# Tuning an antibody Fv against a Thermoprotei peptidase A2 domain-containing protein

The surface this antibody Fv covers on its target, a peptidase A2 domain-containing protein from Thermoprotei, spans a helix, strands and loops. Exposed tryptophans and aliphatic side chains lie there among charges of both signs.

Target: MRLGHGGEFTFKPVKWYVGHVWVEVIVGNLEGTARRSVKALVDTGATLTVLPRWLAEELGIKPHAVSRVETGAGVITMERGRAYVEIAGRGEVVPVLISDVIDKVLVGMTTLEVLELEVDPITGQLKERALMLYTAGVR

Starting design: VH: QITLKESGPTLVKPTQTLTLTCTFSGFSLSGRGNTDSWIRQPPGKALEWLALITNRGSNTNNPSLKSRLTVTKDTSKNQVVLTMTNMDPVDTATYYCARTDNIPSFEYWGQGTLVTVSS VL: DIQMTQSPSSLSTSVGDRVTITCRASQGIFNVLAWYQQKPGKAPKLLIYEASKLQSGVASRFSGSGSGTDFTFTISSLQPEDVATYFCQQDLFHPYTFGQGTKLEIK

Predicted complex (target, then binder):
């Protein structure tokens, strides 16, 4: 909505959701032999979903690589694996980071995008979003 | 209604091993993402988290005490057991067990047991 | 380890007064913070979780706010039964850490 300068009136903008989004998530191994339902925090500042080490171990999720991760405290190294992640009935196998210090599952942006989900900035809940395919000169 | 109760010795000599048991009653064994923790409070001081164990038996210890602590779970007895080696007078504290369940914070606490470490 | 610093360390005030206690984390913890009440000789009681959510069965005069590193706990109108020590706790990072507590008394 465009604000006018021609009179004594106030527009009341829609309030942005400023809190944190918590969602129910199922995390499982690739083999489909173990899974857990946990509350997870959506962290749109994270590229990859983060699992606590204890959860990765209980599910038999084995790291296969190491990634350099930029944090507020500098660049650190974290192990990377793959996990089944399901939110709102949508599930995919996605890359995950495994943390020795974070005790919550943090849902990263690539997981949301692959699951065709985004945070609704008005309600603070997840909503459906189509995948994007954009190339130069075509929309 | 979930209740938790700590039991074990109240007096321990320096260098001895402390074993405390947390007994649960009235709780659901649904197997959701609950964790059980041991937390201590020295007289007049802040609470200190010691360790947790998940409902599947994974134990995580406070790094400052890591080699001294073991937590095990016996589901047949509804018990969680803390073992802490090489006790010292500075370890004198009230020891609590506490549980997370439907929310990610410590919803349920035992009443605590004071453990005194002295010669 | 994440340091949790509370202010003030003690507070003496009157029934009916508004009480404000602050908690600062040494690094960002989103809203992953709880507030507890502890009366002498008793176990802690959870009042607030996720920085602002009231635990079931807790009086509505208790509230919390904040995110990131700065958090506030409020009692809107102090009652005699609220004499206790109050402390914050972060549960995002291991080890979980607690504030040193704020001892609340009535004049």
């Amino acid at each position: 909505m465009r604000l006018g300068h021609g009179g004594e009136f106030t527009f009341k903008p829609v309030k942005w959701y400023v809190g944190h989004v918590w969602v129910e998530v199922i995390v499982g191994n690739l083999e489909g032999t173990a899974r857990r339902s946990v509350k997870a925090l959506v962290d749109t500042g994270a590229t990859l979903t983060v699992l606590p080490r204890w959860l990765a171990e209980e599910l038999g999720i084995k790291p296969h690589a190491v990634s350099r991760v930029e944090t507020g405290a500098g660049v650190i190294t974290m192990e990377r694996g793959r996990a089944y992640v399901e939110i709102a009935g949508r599930g995919e196998v996605v890359p995950v980071l495994i943390s020795d210090v974070i005790d919550k599952v943090l849902v990263g942006m690539t997981t949301l995008e692959v699951l065709e989900l985004e945070v609704d900035p008005i309600t603070g809940q997840l909503k459906e979003r189509a995948l994007m395919l954009y190339t130069a000169g075509v929309r | 209604q979930i209740t938790l109760k700590e039991s074990g010795p109240t007096l321990v000599k320096p260098t001895q091993t402390l074993t405390l048991t947390c007994t649960f009653s009235g709780f659901s064994l649904s197997g959701r993402g609950n964790t059980d923790s041991w937390i201590r409070q020295p007289p007049g001081k802040a609470l200190e988290w010691l360790a947790l164990i998940t409902n599947r038996g994974s134990n995580t210890n406070n790094p400052s005490l890591k080699s001294r602590l073991t937590v095990t779970k016996d589901t047949s007895k509804n018990q969680v057991v803390l073992t802490m080696t090489n006790m010292d007078p500075v370890d004198t504290a009230t020891y609590y067990c506490a549980r997370t369940d439907n929310i990610p914070s410590f919803e349920y606490w035992g009443q605590g047991t004071l453990v005194t470490v002295s010669s | 380890d994440i340091q949790m610093t509370q202010s003030p360390s003690s507070l003496s005030t009157s029934v009916g007064d508004r009480v404000t206690i602050t908690c600062r984390a040494s690094q960002g913890i989103f809203n992953v913070l709880a507030w507890y009440q502890q009366k002498p000789g008793k176990a802690p009681k959870l009042l607030i979780y996720e920085a602002s959510k009231l635990q079931s069965g807790v009086a509505s005069r208790f509230s919390g706010s904040g995110s990131g590193t700065d958090f506030t706990f409020t009692i809107s109108s102090l009652q005699p039964e609220d004499v206790a020590t109050y402390f914050c706790q972060q549960d995002l990072f291991h080890p979980y850490t607690f504030g040193q507590g704020t001892k609340l008394e009535i004049k």

Binder residues carry the prefix H: (heavy chain) or L: (light chain), and target residues carry none. Numbering is sequential along each chain. All structures, and all verdicts on binding, are computed rather than measured. Each mutation is made in the working design, the best so far, and is carried forward only if it improves on it.

## Design 1: H:T54Y

The H:T54Y variant's predicted grip on the target is looser than before. In CDR-H2, H:T54 rests against W54 and hydrogen-bonds to E58 on the target's helix. The tyrosine cannot be placed reliably, so crowding by its rigid ring is only a possible explanation.

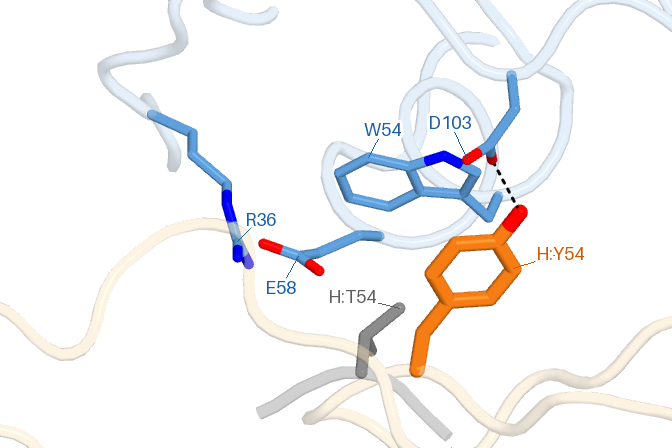
H:T54Y near W54 and E58, with the old side chain gray, the new one orange and target residues blue. In every panel, a dashed line is a polar contact in that particular model; the text follows the consensus of the predictions, so the two can differ.

## Design 2: H:T54K

H:T54K is likely a wash. Lysine still touches W54 and adds a salt bridge to D103, but E58 loses its hydrogen bonds from both this position and H:S58. Gain and loss appear to cancel, and threonine stays.

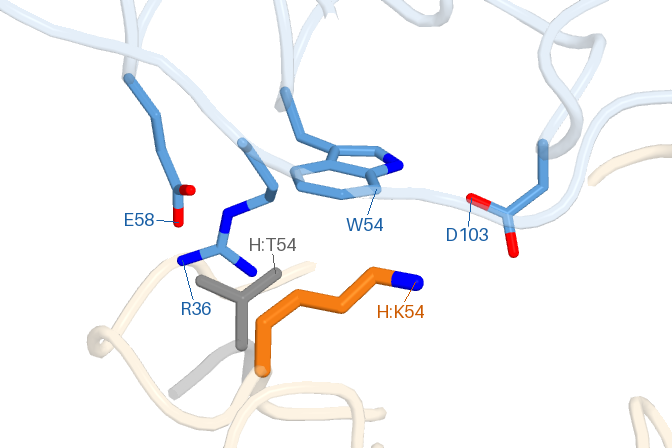
H:T54K with W54, E58 and D103.

## Design 3: L:E50Y

The binder is modified through L:E50Y, and its predicted affinity falls. The CDR-L2 glutamate lies against W22 and forms a salt bridge with K39. The tyrosine's position is uncertain, but a neutral side chain cannot replace that charge pair.

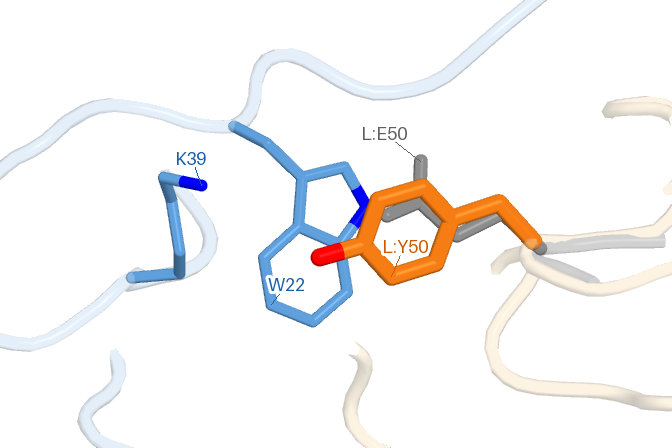
L:E50Y beside W22 and K39.

## Design 4: L:H94Y

Set against the working design, the L:H94Y variant is predicted to bind far tighter. This CDR-L3 position retains its backbone hydrogen bond with V101, along with its packing and hydrogen bond to D103. Tyrosine also presses against V101, and nearby L:D91 gains a salt bridge to K104. The larger ring probably seats the two loops together more snugly. L:H94Y is carried forward.

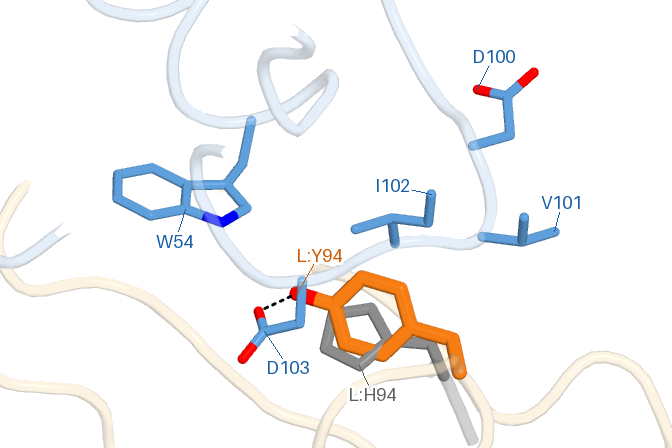
L:H94Y alongside V101, I102 and D103.

## Design 5: L:F30K

The L:F30K variant's modelled grip is tighter than before. In CDR-L1, phenylalanine touches H20, L41 and D43, leaving a nonpolar ring against a carboxylate. Lysine maintains the H20 and L41 contacts while forming a salt bridge with D43. That better chemical match seems to outweigh a lost contact between framework residue L:S67 and H20. L:F30K joins the working design.

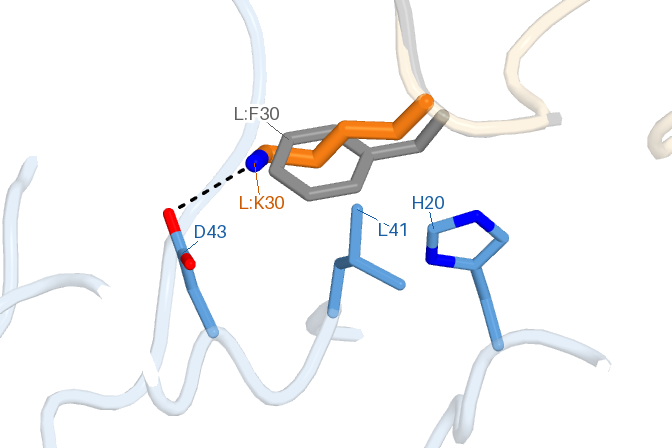
L:F30K among H20, L41 and D43.

## Design 6: L:E50L

L:E50L is likely a setback. Leucine gives up the K39 salt bridge and the W22 contact, and merely grazes H20. Both L:N31 and L:V32 lose interactions with W22, and L:K30 leaves L41. New contacts from H:P104 to W22 and K104 apparently do not compensate. With tyrosine also faring poorly here, the negative charge probably matters.

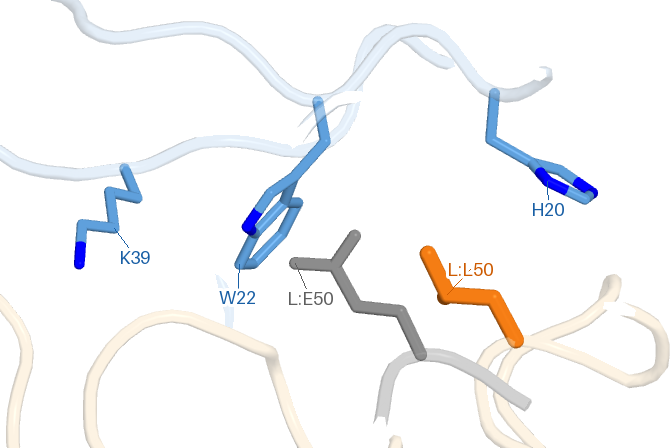
L:E50L with H20, W22 and K39.

## Design 7: L:F93W

With L:F93W in CDR-L3, the binder's computed affinity falls. Either ring lies against V101 and I102. Elsewhere, L:Y94 gains contact with I102, while L:D91 comes close to the like-charged D103. Repulsion may contribute, but the contacts offer no clear explanation.

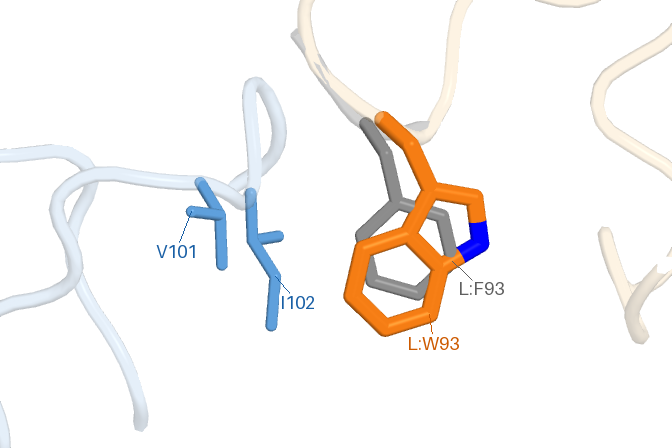
L:F93W next to V101 and I102.

## Design 8: H:P104E

Compared with the working design, the H:P104E variant is expected to bind about the same. The CDR-H3 proline only brushes the target's K104. Glutamate touches K39 without forming a salt bridge, which may be why its charge adds little. Proline stays.

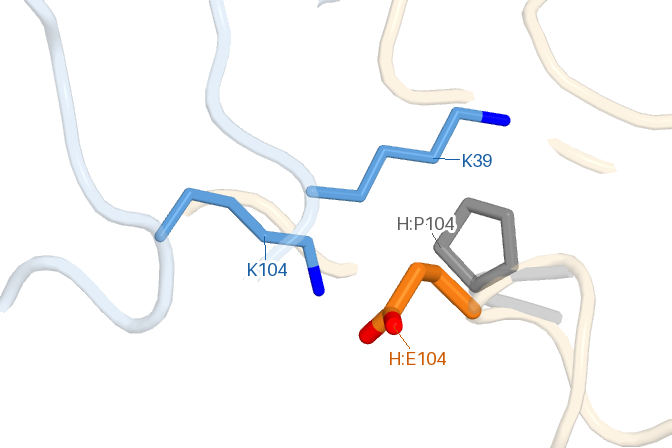
H:P104E near the target's K39 and K104.

## Design 9: L:K30L

The L:K30L variant's predicted hold is looser than before. Leucine touches H20, L41 and D43, just as phenylalanine does, and likewise offers no salt bridge. This supports the inference that lysine's advantage lies in its charge.

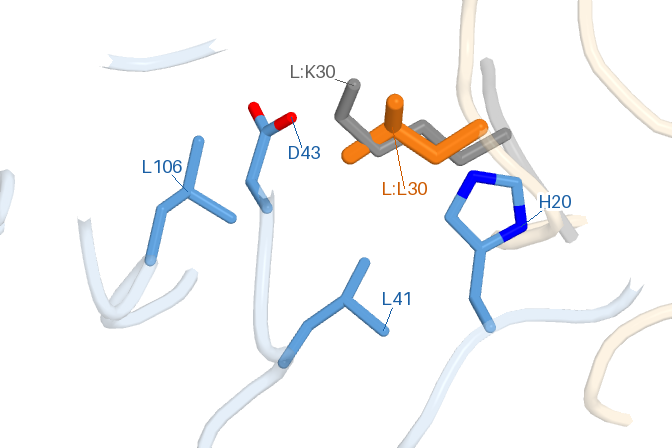
L:K30L beside H20, L41 and D43.

## Design 10: L:Y94G

L:Y94G is likely a major setback. Glycine removes the ring that lies against V101 and D103, and no dependable structure emerges. It could in principle preserve the backbone hydrogen bond to V101, so lost side-chain contacts and a floppier loop are plausible causes.

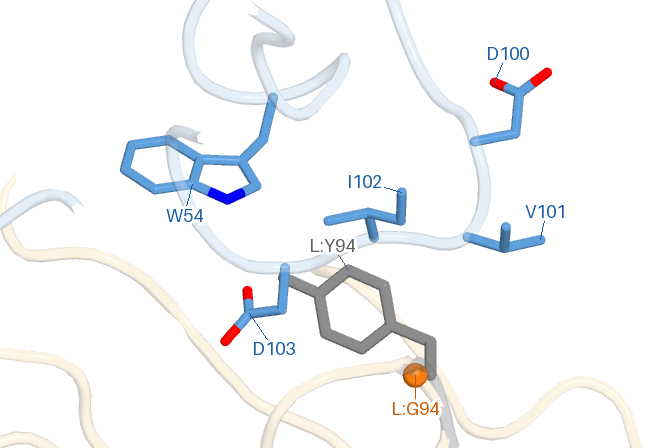
L:Y94G laid onto the earlier design's pose, with V101 and D103.

## Design 11: H:T54Y

H:T54Y now modifies a binder carrying L:F30K/L:H94Y, and predicted affinity falls sharply. Again the threonine that contacts W54 and E58 gives way to a tyrosine with no trustworthy placement. A loss in both backgrounds suggests that the ring suits this site poorly.

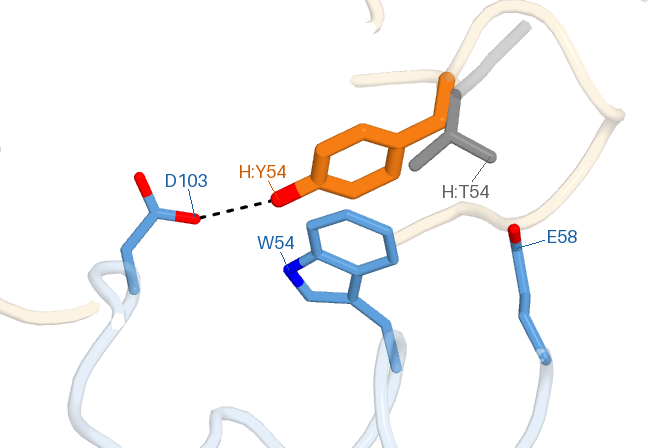
H:T54Y with W54, E58 and D103.

## Design 12: H:S58R

Against the working design, the H:S58R variant is predicted to bind far more weakly. The CDR-H2 serine nestles against E58 and hydrogen-bonds to it. Arginine instead reaches W54 and pairs with E57, while H:R56 gains a salt bridge to E58 and stops packing against R36. New salt bridges do not guarantee improvement: the serine's short, close fit may be worth more.

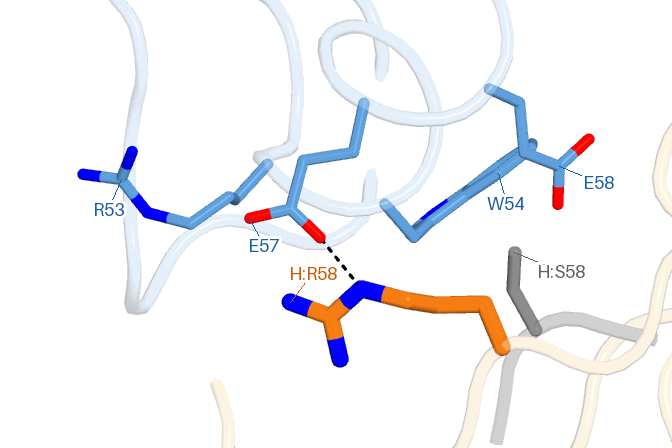
H:S58R near W54, E57 and E58.

## Design 13: H:R56Y

The H:R56Y variant's computed grip is looser than before. This CDR-H2 arginine lies against R36 and E58. Tyrosine touches both and removes the like-charge pairing with R36, so the contacts alone do not explain the loss. Arginine's attraction to E58 may outweigh that repulsion.

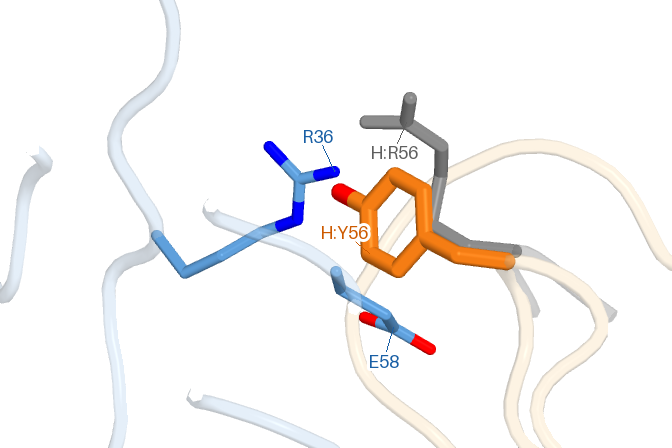
H:R56Y beside R36 and E58.

## Design 14: H:R56D

H:R56D is likely a severe setback. Aspartate might seem a natural partner for R36, but it lacks arginine's reach and could repel E58. Losing both bulk and positive charge would explain why it fares worse than tyrosine, although its structure is too uncertain to confirm this.

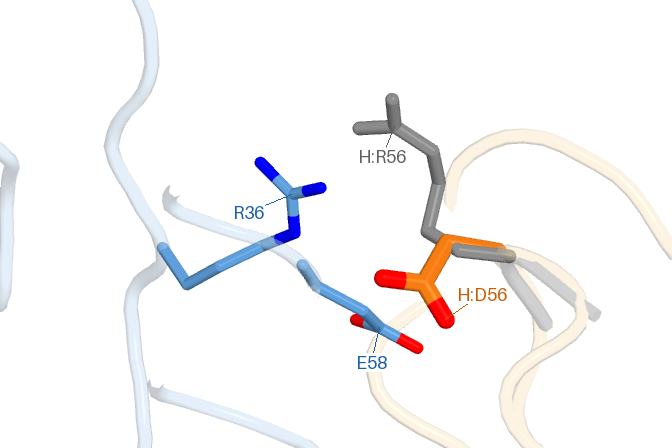
H:R56D laid onto the earlier design's pose, with R36 and E58.

## Design 15: L:K30I

When L:K30I modifies the binder, its expected affinity drops steeply. Isoleucine still meets H20 and L41 but loses D43 altogether, whereas leucine at least touches it. Branching near the backbone may worsen the fit, and a new contact between H:P104 and W22 does not make up the difference.

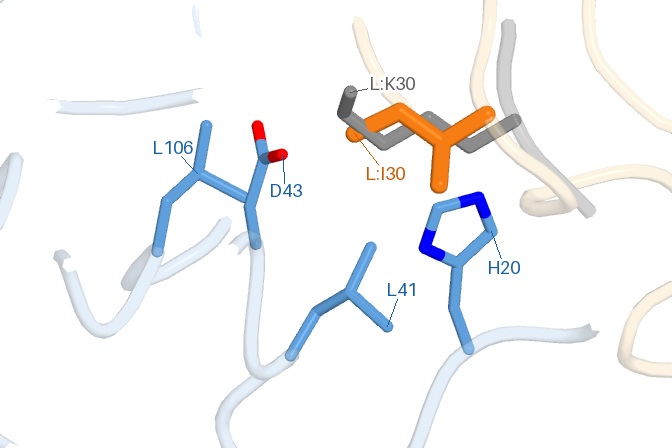
L:K30I among H20, L41 and D43.

## Design 16: H:T60V

Relative to the working design, the H:T60V variant is predicted to bind far tighter. The CDR-H2 threonine has no lasting contact with the target, whereas valine settles against W54. Exchanging a hydroxyl for a methyl probably gives the indole a nonpolar partner with little added bulk. H:T60V is kept.

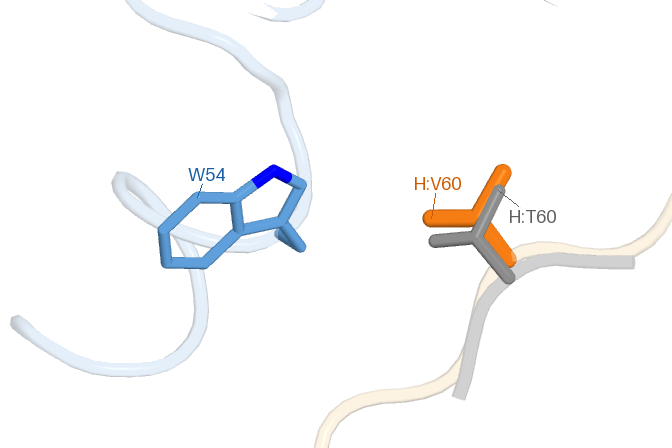
H:T60V next to W54.

## What the target wants from a binder

The best design overall is H:T60V/L:F30K/L:H94Y, predicted to bind far more tightly than the start, with a confidently modelled interface.

Final design: VH: QITLKESGPTLVKPTQTLTLTCTFSGFSLSGRGNTDSWIRQPPGKALEWLALITNRGSNVNNPSLKSRLTVTKDTSKNQVVLTMTNMDPVDTATYYCARTDNIPSFEYWGQGTLVTVSS VL: DIQMTQSPSSLSTSVGDRVTITCRASQGIKNVLAWYQQKPGKAPKLLIYEASKLQSGVASRFSGSGSGTDFTFTISSLQPEDVATYFCQQDLFYPYTFGQGTKLEIK

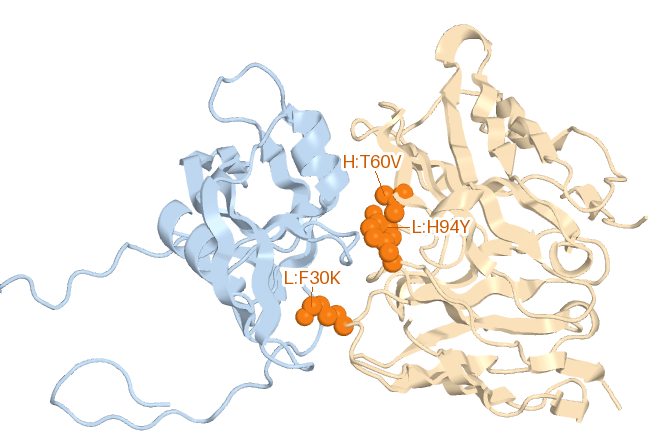
The final complex, with the target pale blue, the binder pale orange and the H:T60V/L:F30K/L:H94Y side chains as orange spheres.

Along the target loop from V101 to K104, the predictions favor an aromatic, hydrogen-bonding CDR-L3. L:F93 covers V101 and I102, L:L92 and L:Y96 hydrogen-bond to D103, and L:D91 pairs with K104. L:Y94 bonds to V101 and D103 and, in the final model, to W54. Tryptophan at L:93 and glycine at L:94 are disfavored.

Around H20 and W22, they favor complementary charges: L:K30 opposite D43 and L:E50 opposite K39. Every uncharged alternative examined at these positions fares worse. H:R32 also pairs with E24 in the final model, though no mutation tests its contribution.

At the helix, they favor compact side chains: nonpolar H:V60 against W54, and the hydroxyls of H:T54 and H:S58 toward E58, flanked by the long, positive H:R56. Lysine is tolerated at H:54, but the predictions argue against tyrosine there, arginine at H:58, and tyrosine or aspartate at H:56.